Changing a nanobody against ribosomal protein uL29, one trial at a time

The target is large ribosomal subunit protein uL29 from 16SrX, and the sequence shown may be one domain of it.

Target sequence: MKIQQFRKMNIKELQDNLINFKEEFFRLRFKLSLGQLTNTSQINKVKKNIARVKTVITDNFLSKKNFSKLENSNFKDTEENKKEKIILEKSIKSL

Starting nanobody: QVQLVESGGGLVQPGRSLRLSCAASGYTVENYASAWYRQAPGKQRELVASIFVLGTIDYADSVKGRFTISRDNGKNTVYLQMNSLKPEDTAVYYCNVWGRSYWGQGTQVTVSS

Every structure and every binding outcome described here is a computer prediction; nothing has been measured in a laboratory.

Trial 1 makes the replacement N31Q in the nanobody's first binding loop, CDR1 (residues are numbered sequentially along each chain shown). Predicted affinity is about the same, so the starting design remains the current lead. The binder's N31 rests against the target's M1, and Q31 does likewise. Asparagine and glutamine are both polar amides, so the swap probably offers the greasy M1 nothing new.

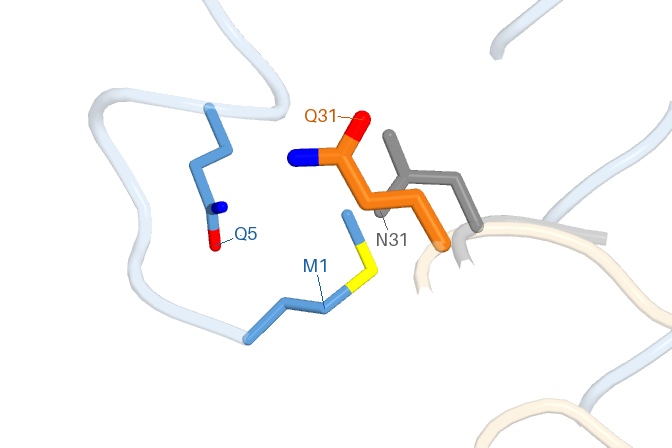
Close-up of N31Q, with the old side chain in gray, the new one in orange and the target's M1 and Q5 in blue. In every panel, a dashed line is a polar contact in that particular model; a bond that most other predictions lack is treated as absent in the text.

Trial 2 makes the replacement F52K in the second loop, CDR2. Predicted binding is far weaker, and the current lead stays. The binder's F52 lies across the target's E23, E24 and R27. With K52 the model no longer settles on a placement, so there are no new contacts to read. A likely factor is that lysine gives up the broad aromatic face and brings a positive charge close to R27; the nearby glutamates evidently don't make up for it.

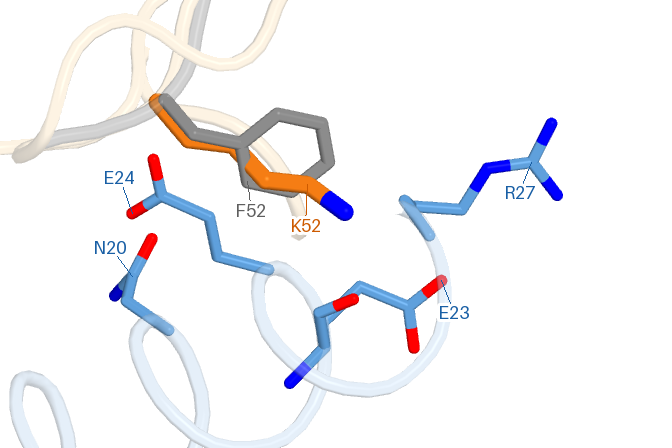
Close-up of F52K, laid onto the earlier design's pose, near the target's N20, E23, E24 and R27.

Trial 3 makes the replacement A33L in CDR1. Predicted affinity hardly moves, and the current lead is kept. The backbone of the binder's A33 hydrogen-bonds to the target's N20; L33 loses that bond and only grazes N20. Around it, the binder's Y32 now meets D16, V53 meets N20 and L54 meets N49, while N31 loses M1. These gains and losses may roughly cancel.

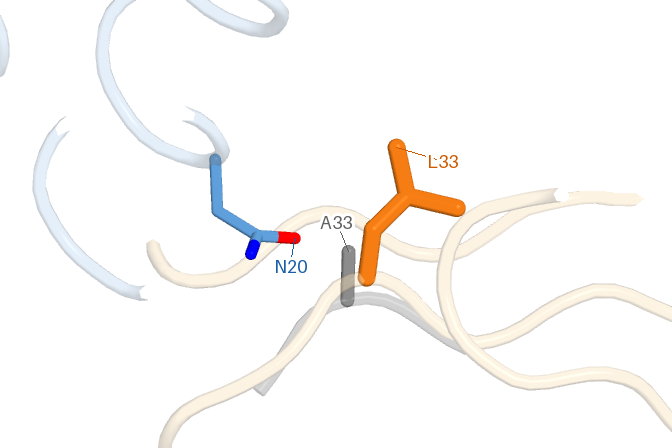
Close-up of A33L beside the target's N20.

Trial 4 makes the replacement A33Q at the same position. Again predicted binding is about level, and the current lead stays. The backbone hydrogen bond to the target's N20 is lost once more, and Q33 makes only slight contact with N20 and E23. Since a greasy and a polar side chain give the same result, this bond probably contributes little by itself.

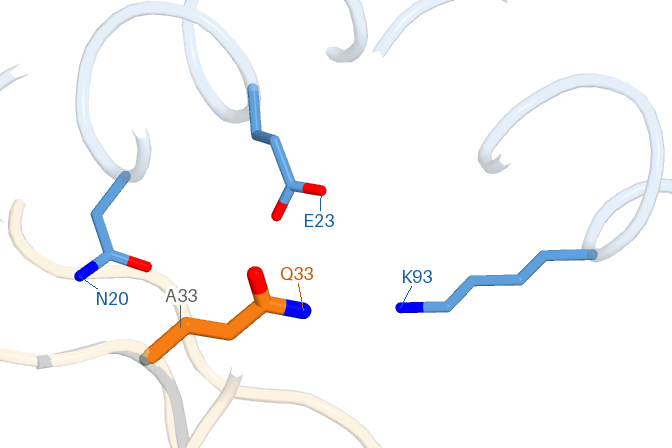
Close-up of A33Q, with the old binder laid onto the new pose, near the target's N20, E23 and K93.

Trial 5 combines four replacements: N31L and S34T in CDR1, V53P in CDR2 and S101N in the third loop, CDR3. Predicted affinity is higher, so all four are carried forward in a new current lead. The binder's N31 touched only M1 on the target; L31 touches M1 and M9, and its backbone hydrogen-bonds to N17. V53 sat against F21, with a backbone hydrogen bond to E24; P53 gives up that bond but touches both N20 and F21. Positions 34 and 101 have no steady target contact before or after. Nearby, the binder's Y32 now meets D16, and its side chain hydrogen-bonds to the backbone of E13. Leucine's greasy side chain probably suits the two methionines better than asparagine's polar one, but the four changes arrive together, so none can be given the credit.

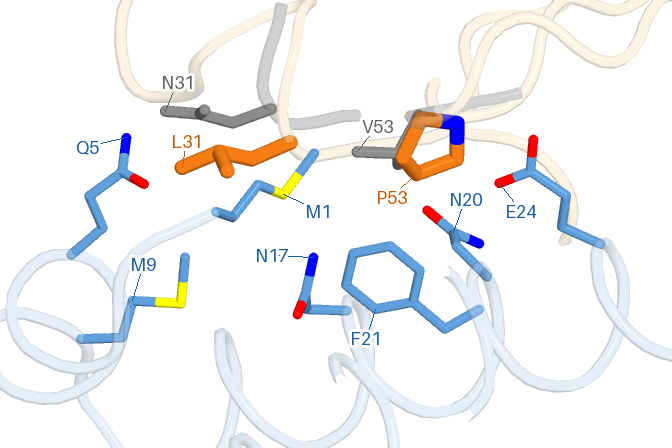
Close-up of N31L and V53P, with the target's M1, Q5, M9, N17, N20, F21 and E24.

Trial 6 combines P53K and L54D in CDR2 with W98R and R100H in CDR3. Predicted binding is far weaker, and the current lead stays. In that lead, the binder's P53 touches N20 and F21. L54 nestles among F21, E24, K45 and V46, with a backbone hydrogen bond to E24. W98 lies against E23 and hydrogen-bonds to N20 through its backbone, and R100 forms a salt bridge with D16 despite having the like-charged K12 nearby. The model finds no dependable placement for the variant. One plausible contributor is L54D, which puts a negative charge where a greasy side chain met F21 and V46, but the four effects can't be separated.

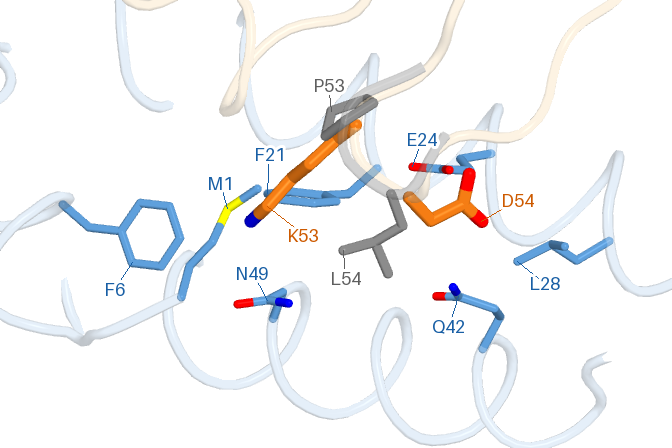
Close-up of P53K and L54D, laid onto the earlier design's pose, near the target's M1, F6, F21, E24, L28, Q42 and N49.

Trial 7 combines E30Q in CDR1 with P53V, T56A and D58E in CDR2. Predicted affinity is far lower, so the current lead is unchanged. The binder's E30 only brushes M1, and P53 touches N20 and F21. T56 hydrogen-bonds to E24 through both backbone and side chain and also touches K31, while D58 pairs its charge with R27 and K31. The variant has no reliable modelled pose. Alanine at 56 can't replace the side-chain hydrogen bond, which may matter, though the other three changes could be just as responsible.

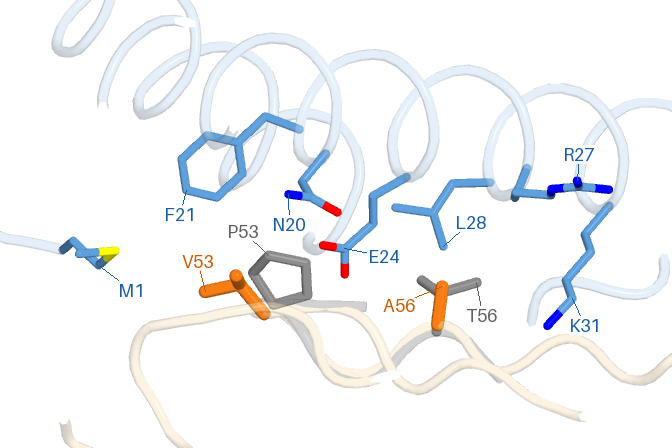
Close-up of P53V and T56A, with the target's M1, N20, F21, E24, R27, L28 and K31.

Trial 8 makes the single replacement P53Y. Predicted binding is weaker, and the current lead stays. The binder's Y53 keeps F21 and gains a backbone hydrogen bond to E24, but loses N20. Elsewhere, Y32 gains a hydrogen bond to N17, L54 reaches Q42 and W98 reaches I19. Against that, L31 loses M9 and its backbone hydrogen bond to N17, and L54 loses V46. Tyrosine is much bulkier than proline, and it may be disturbing these neighbors.

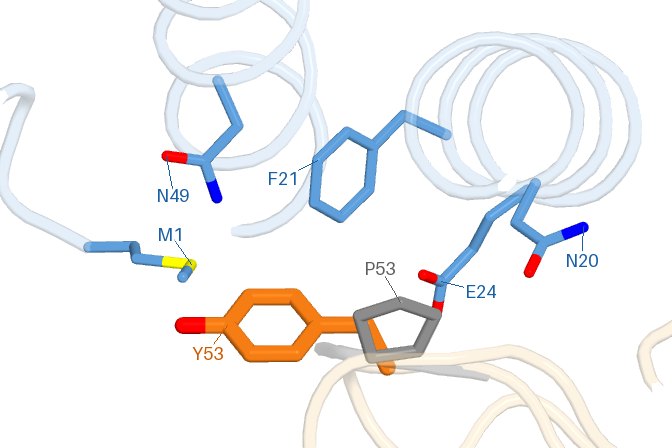
Close-up of P53Y, with the target's M1, N20, F21, E24 and N49.

Trial 9 makes the replacement G26M in CDR1. Predicted affinity is about the same, and the current lead stays. Neither G26 nor M26 has a steady contact with the target. The binder's P53 loses N20 and R100 loses its close contact with D16, without a visible cost. A position this far from the target probably has little direct say in binding.

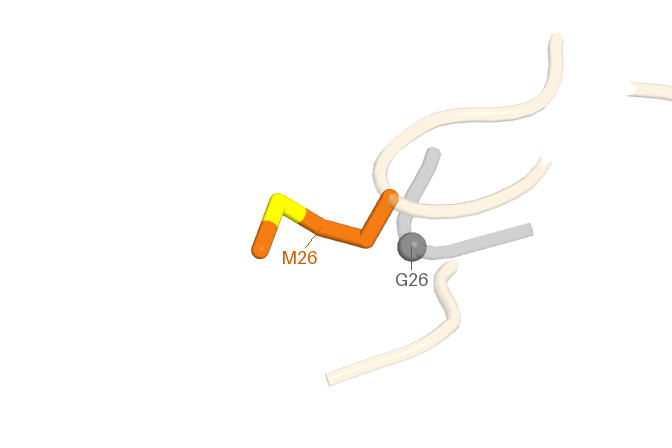
Close-up of G26M, where no target residue is close enough to be drawn.

Trial 10 combines E30N in CDR1, F52W and P53M in CDR2, and W98H in CDR3. Predicted binding is weaker, and the current lead stays. Some contacts grow: the binder's W52 keeps E23, E24 and R27 and adds N20, while M53 keeps N20 and F21, adds M1 and forms a backbone hydrogen bond to E24. N30 still only brushes M1. H98 keeps its backbone hydrogen bond to N20 but leaves E23. Y32 loses both D16 and its hydrogen bond to the backbone of E13, and A33 loses its backbone bond to N20. The losses around CDR1 may outweigh the gains, but no single replacement can be blamed.

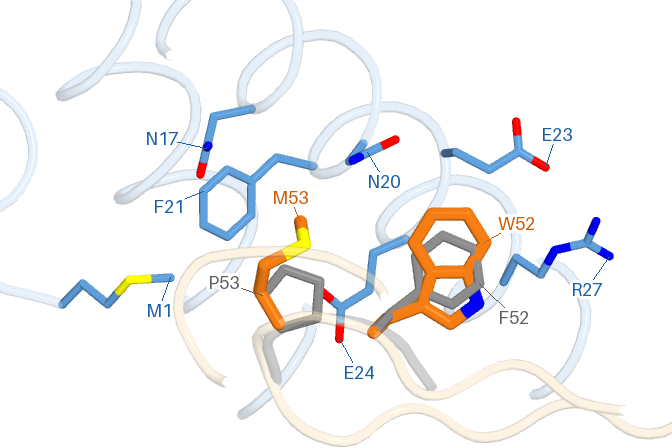
Close-up of F52W and P53M, with the target's M1, N17, N20, F21, E23, E24 and R27.

Trial 11 combines A33G in CDR1, G55A in CDR2, and R100F and Y102W in CDR3. Predicted affinity is far lower, and the current lead stays. The binder's A33 touches N20 and hydrogen-bonds to it through its backbone, G55 makes a backbone hydrogen bond to E24, R100 forms its salt bridge with D16, and Y102 only skims D16. The variant has no trustworthy placement. Phenylalanine at 100 carries no charge to pair with D16, a possible part of the cause that this mixture can't confirm.

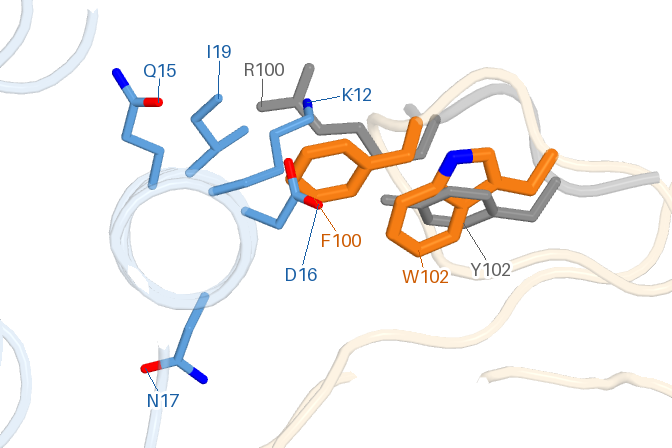
Close-up of R100F and Y102W, laid onto the earlier design's pose, near the target's K12, Q15, D16, N17 and I19.

Trial 12 makes the replacement I57F in CDR2. Predicted binding is weaker, so the current lead stays. Both I57 and F57 only graze the target's K31, and the one other change is that the binder's R100 loses its close contact with D16. These contacts don't really explain the drop.

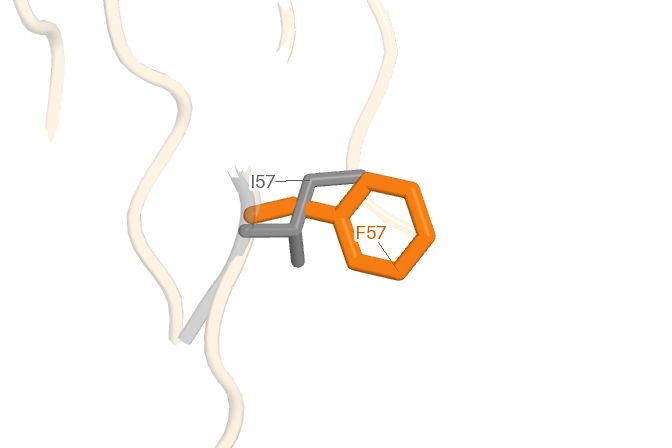
Close-up of I57F, where no target residue is close enough to be drawn.

Trial 13 makes the replacement D58S in CDR2. Predicted affinity is about the same, and the current lead stays. The binder's D58 has a salt bridge with R27 and K31; S58 has only a hydrogen bond to R27. The binder's S50 also gains a hydrogen bond to R27, and F52 reaches N20, while P53 loses it. The new polar contacts may offset the lost charge pairing.

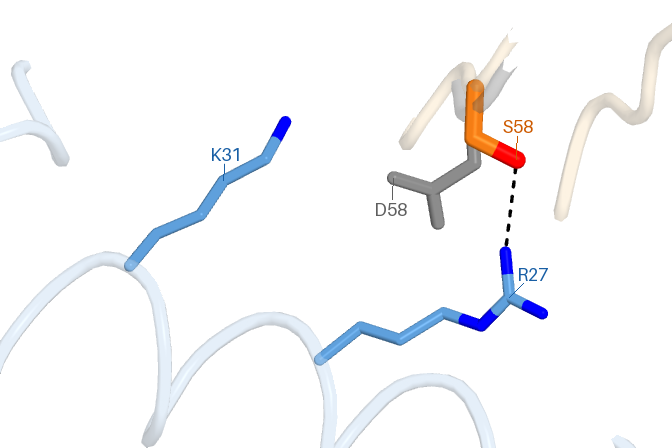
Close-up of D58S, with the target's R27 and K31.

Trial 14 makes the replacement Y32F in CDR1. Predicted binding is stronger, so F32 is carried forward in a new current lead. The binder's Y32 touches M9, D16 and N17, and its side chain hydrogen-bonds to the backbone of E13. F32 gives up that bond but keeps the three neighbors and rests against E13 as well, while R100 loses its close contact with D16. The two side chains differ only by a hydroxyl group, so the less polar ring may simply be more at ease beside M9.

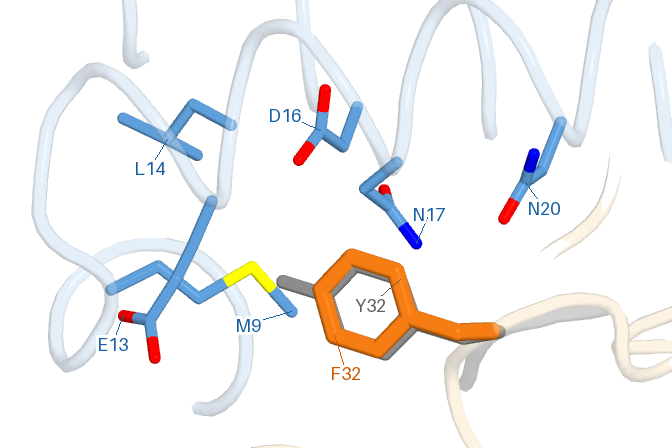
Close-up of Y32F, with the target's M9, E13, L14, D16, N17 and N20.

Trial 15 combines L54R, G55E and T56F in CDR2 with W98Y in CDR3. Predicted affinity is far lower, and the current lead stays. The binder's L54 sits among F21, E24, K45 and V46, G55 only skims E24, T56 hydrogen-bonds to E24 through backbone and side chain, and W98 lies against E23. No convincing pose emerges for the variant. Arginine at 54 would bring a positive charge towards K45, which may hurt, but the four replacements are not separated.

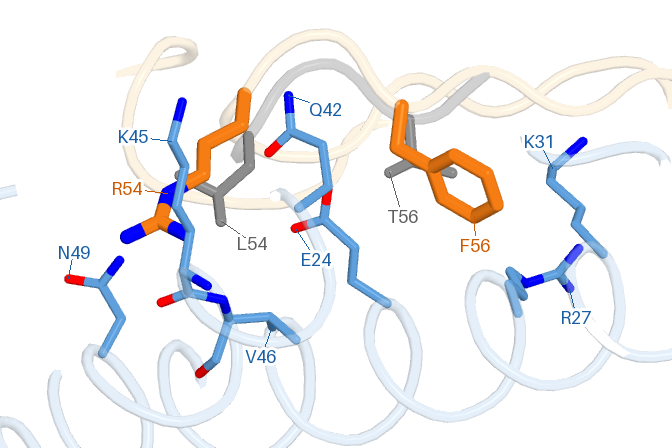
Close-up of L54R and T56F, laid onto the earlier design's pose, near the target's E24, R27, K31, Q42, K45, V46 and N49.

Trial 16 combines G26N and L31I in CDR1 with L54I and D58N in CDR2. Predicted binding is far weaker, and the current lead stays. The binder's N26 skims E13 as G26 did, and I31 keeps all of L31's contacts and adds F6. I54 gains Q42 but loses F21. N58 has no salt bridge and only grazes R27, K31, E84 and L88. P53 loses N20, and I57 loses a backbone hydrogen bond to K31. New contacts appear from the binder's Y37 to E80 and N81, and from Q44 to K83. Losing the charge at 58 is not enough to explain this, since D58S costs nothing noticeable, and the contacts leave the size of the drop unexplained.

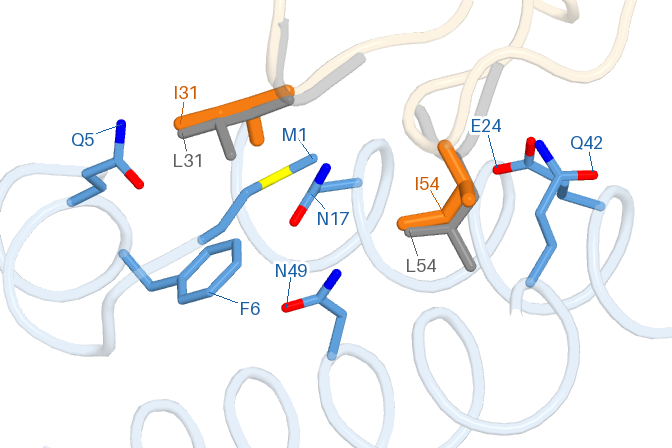
Close-up of L31I and L54I, with the old binder laid onto the new pose, near the target's M1, Q5, F6, N17, E24, Q42 and N49.

Trial 17 combines F52E and P53M in CDR2 with V97Q and W98V in CDR3. Predicted affinity is far lower, and the current lead stays. The binder's F52 covers E23, E24 and R27, P53 touches N20 and F21, V97 only skims N20, and W98 meets E23 and hydrogen-bonds to N20 through its backbone. The model offers no steady placement for the variant. Glutamate at 52 would set a negative charge beside E23 and E24, a likely source of repulsion, though the other changes may contribute.

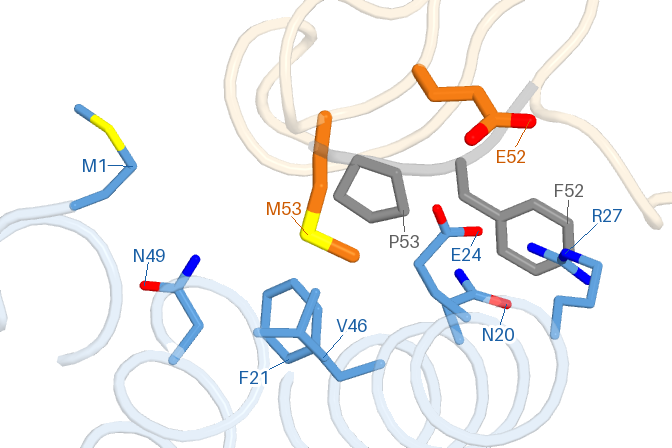
Close-up of F52E and P53M, with the target's M1, N20, F21, E24, R27, V46 and N49.

The overall best is the lead from trial 14, which carries N31L, Y32F, S34T, V53P and S101N. Its predicted affinity is far higher than the starting design's, and its modelled interface is held with moderate confidence.

Final nanobody: QVQLVESGGGLVQPGRSLRLSCAASGYTVELFATAWYRQAPGKQRELVASIFPLGTIDYADSVKGRFTISRDNGKNTVYLQMNSLKPEDTAVYYCNVWGRNYWGQGTQVTVSS

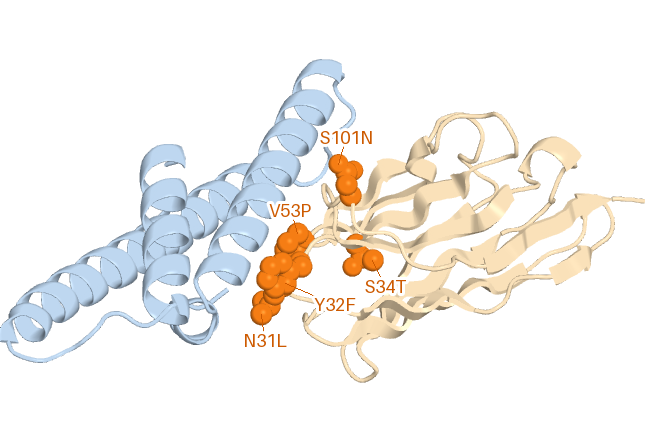
The whole final complex, with the target in pale blue, the binder in pale orange and the side chains that differ from the start as orange spheres.

What this target wants, as far as the predictions favor anything, is a mostly greasy and aromatic surface with a few well-placed polar contacts. At binder position 32, phenylalanine is favored over tyrosine, a clear single-change comparison. At 52, an aromatic ring should lie over E23, E24 and R27; lysine fails there alone, and glutamate fails in a group. At 53, compact proline is favored over tyrosine, while its advantage over the original valine rests on a combined trial. Leucine at 31 suits M1 and M9, but its benefit also comes from that combination. At 57, keep isoleucine rather than phenylalanine.

Other advice is more tentative. Leucine at 54, threonine at 56, tryptophan at 98 and arginine at 100, opposite D16, are best kept, because every trial that changes them does worse, though always alongside other replacements. Positions 26, 33 and 58 are more forgiving: G26M, A33L, A33Q and D58S each leave predicted affinity about level. Above all, avoid putting a charge at position 52, and be wary of changing several contact residues at once.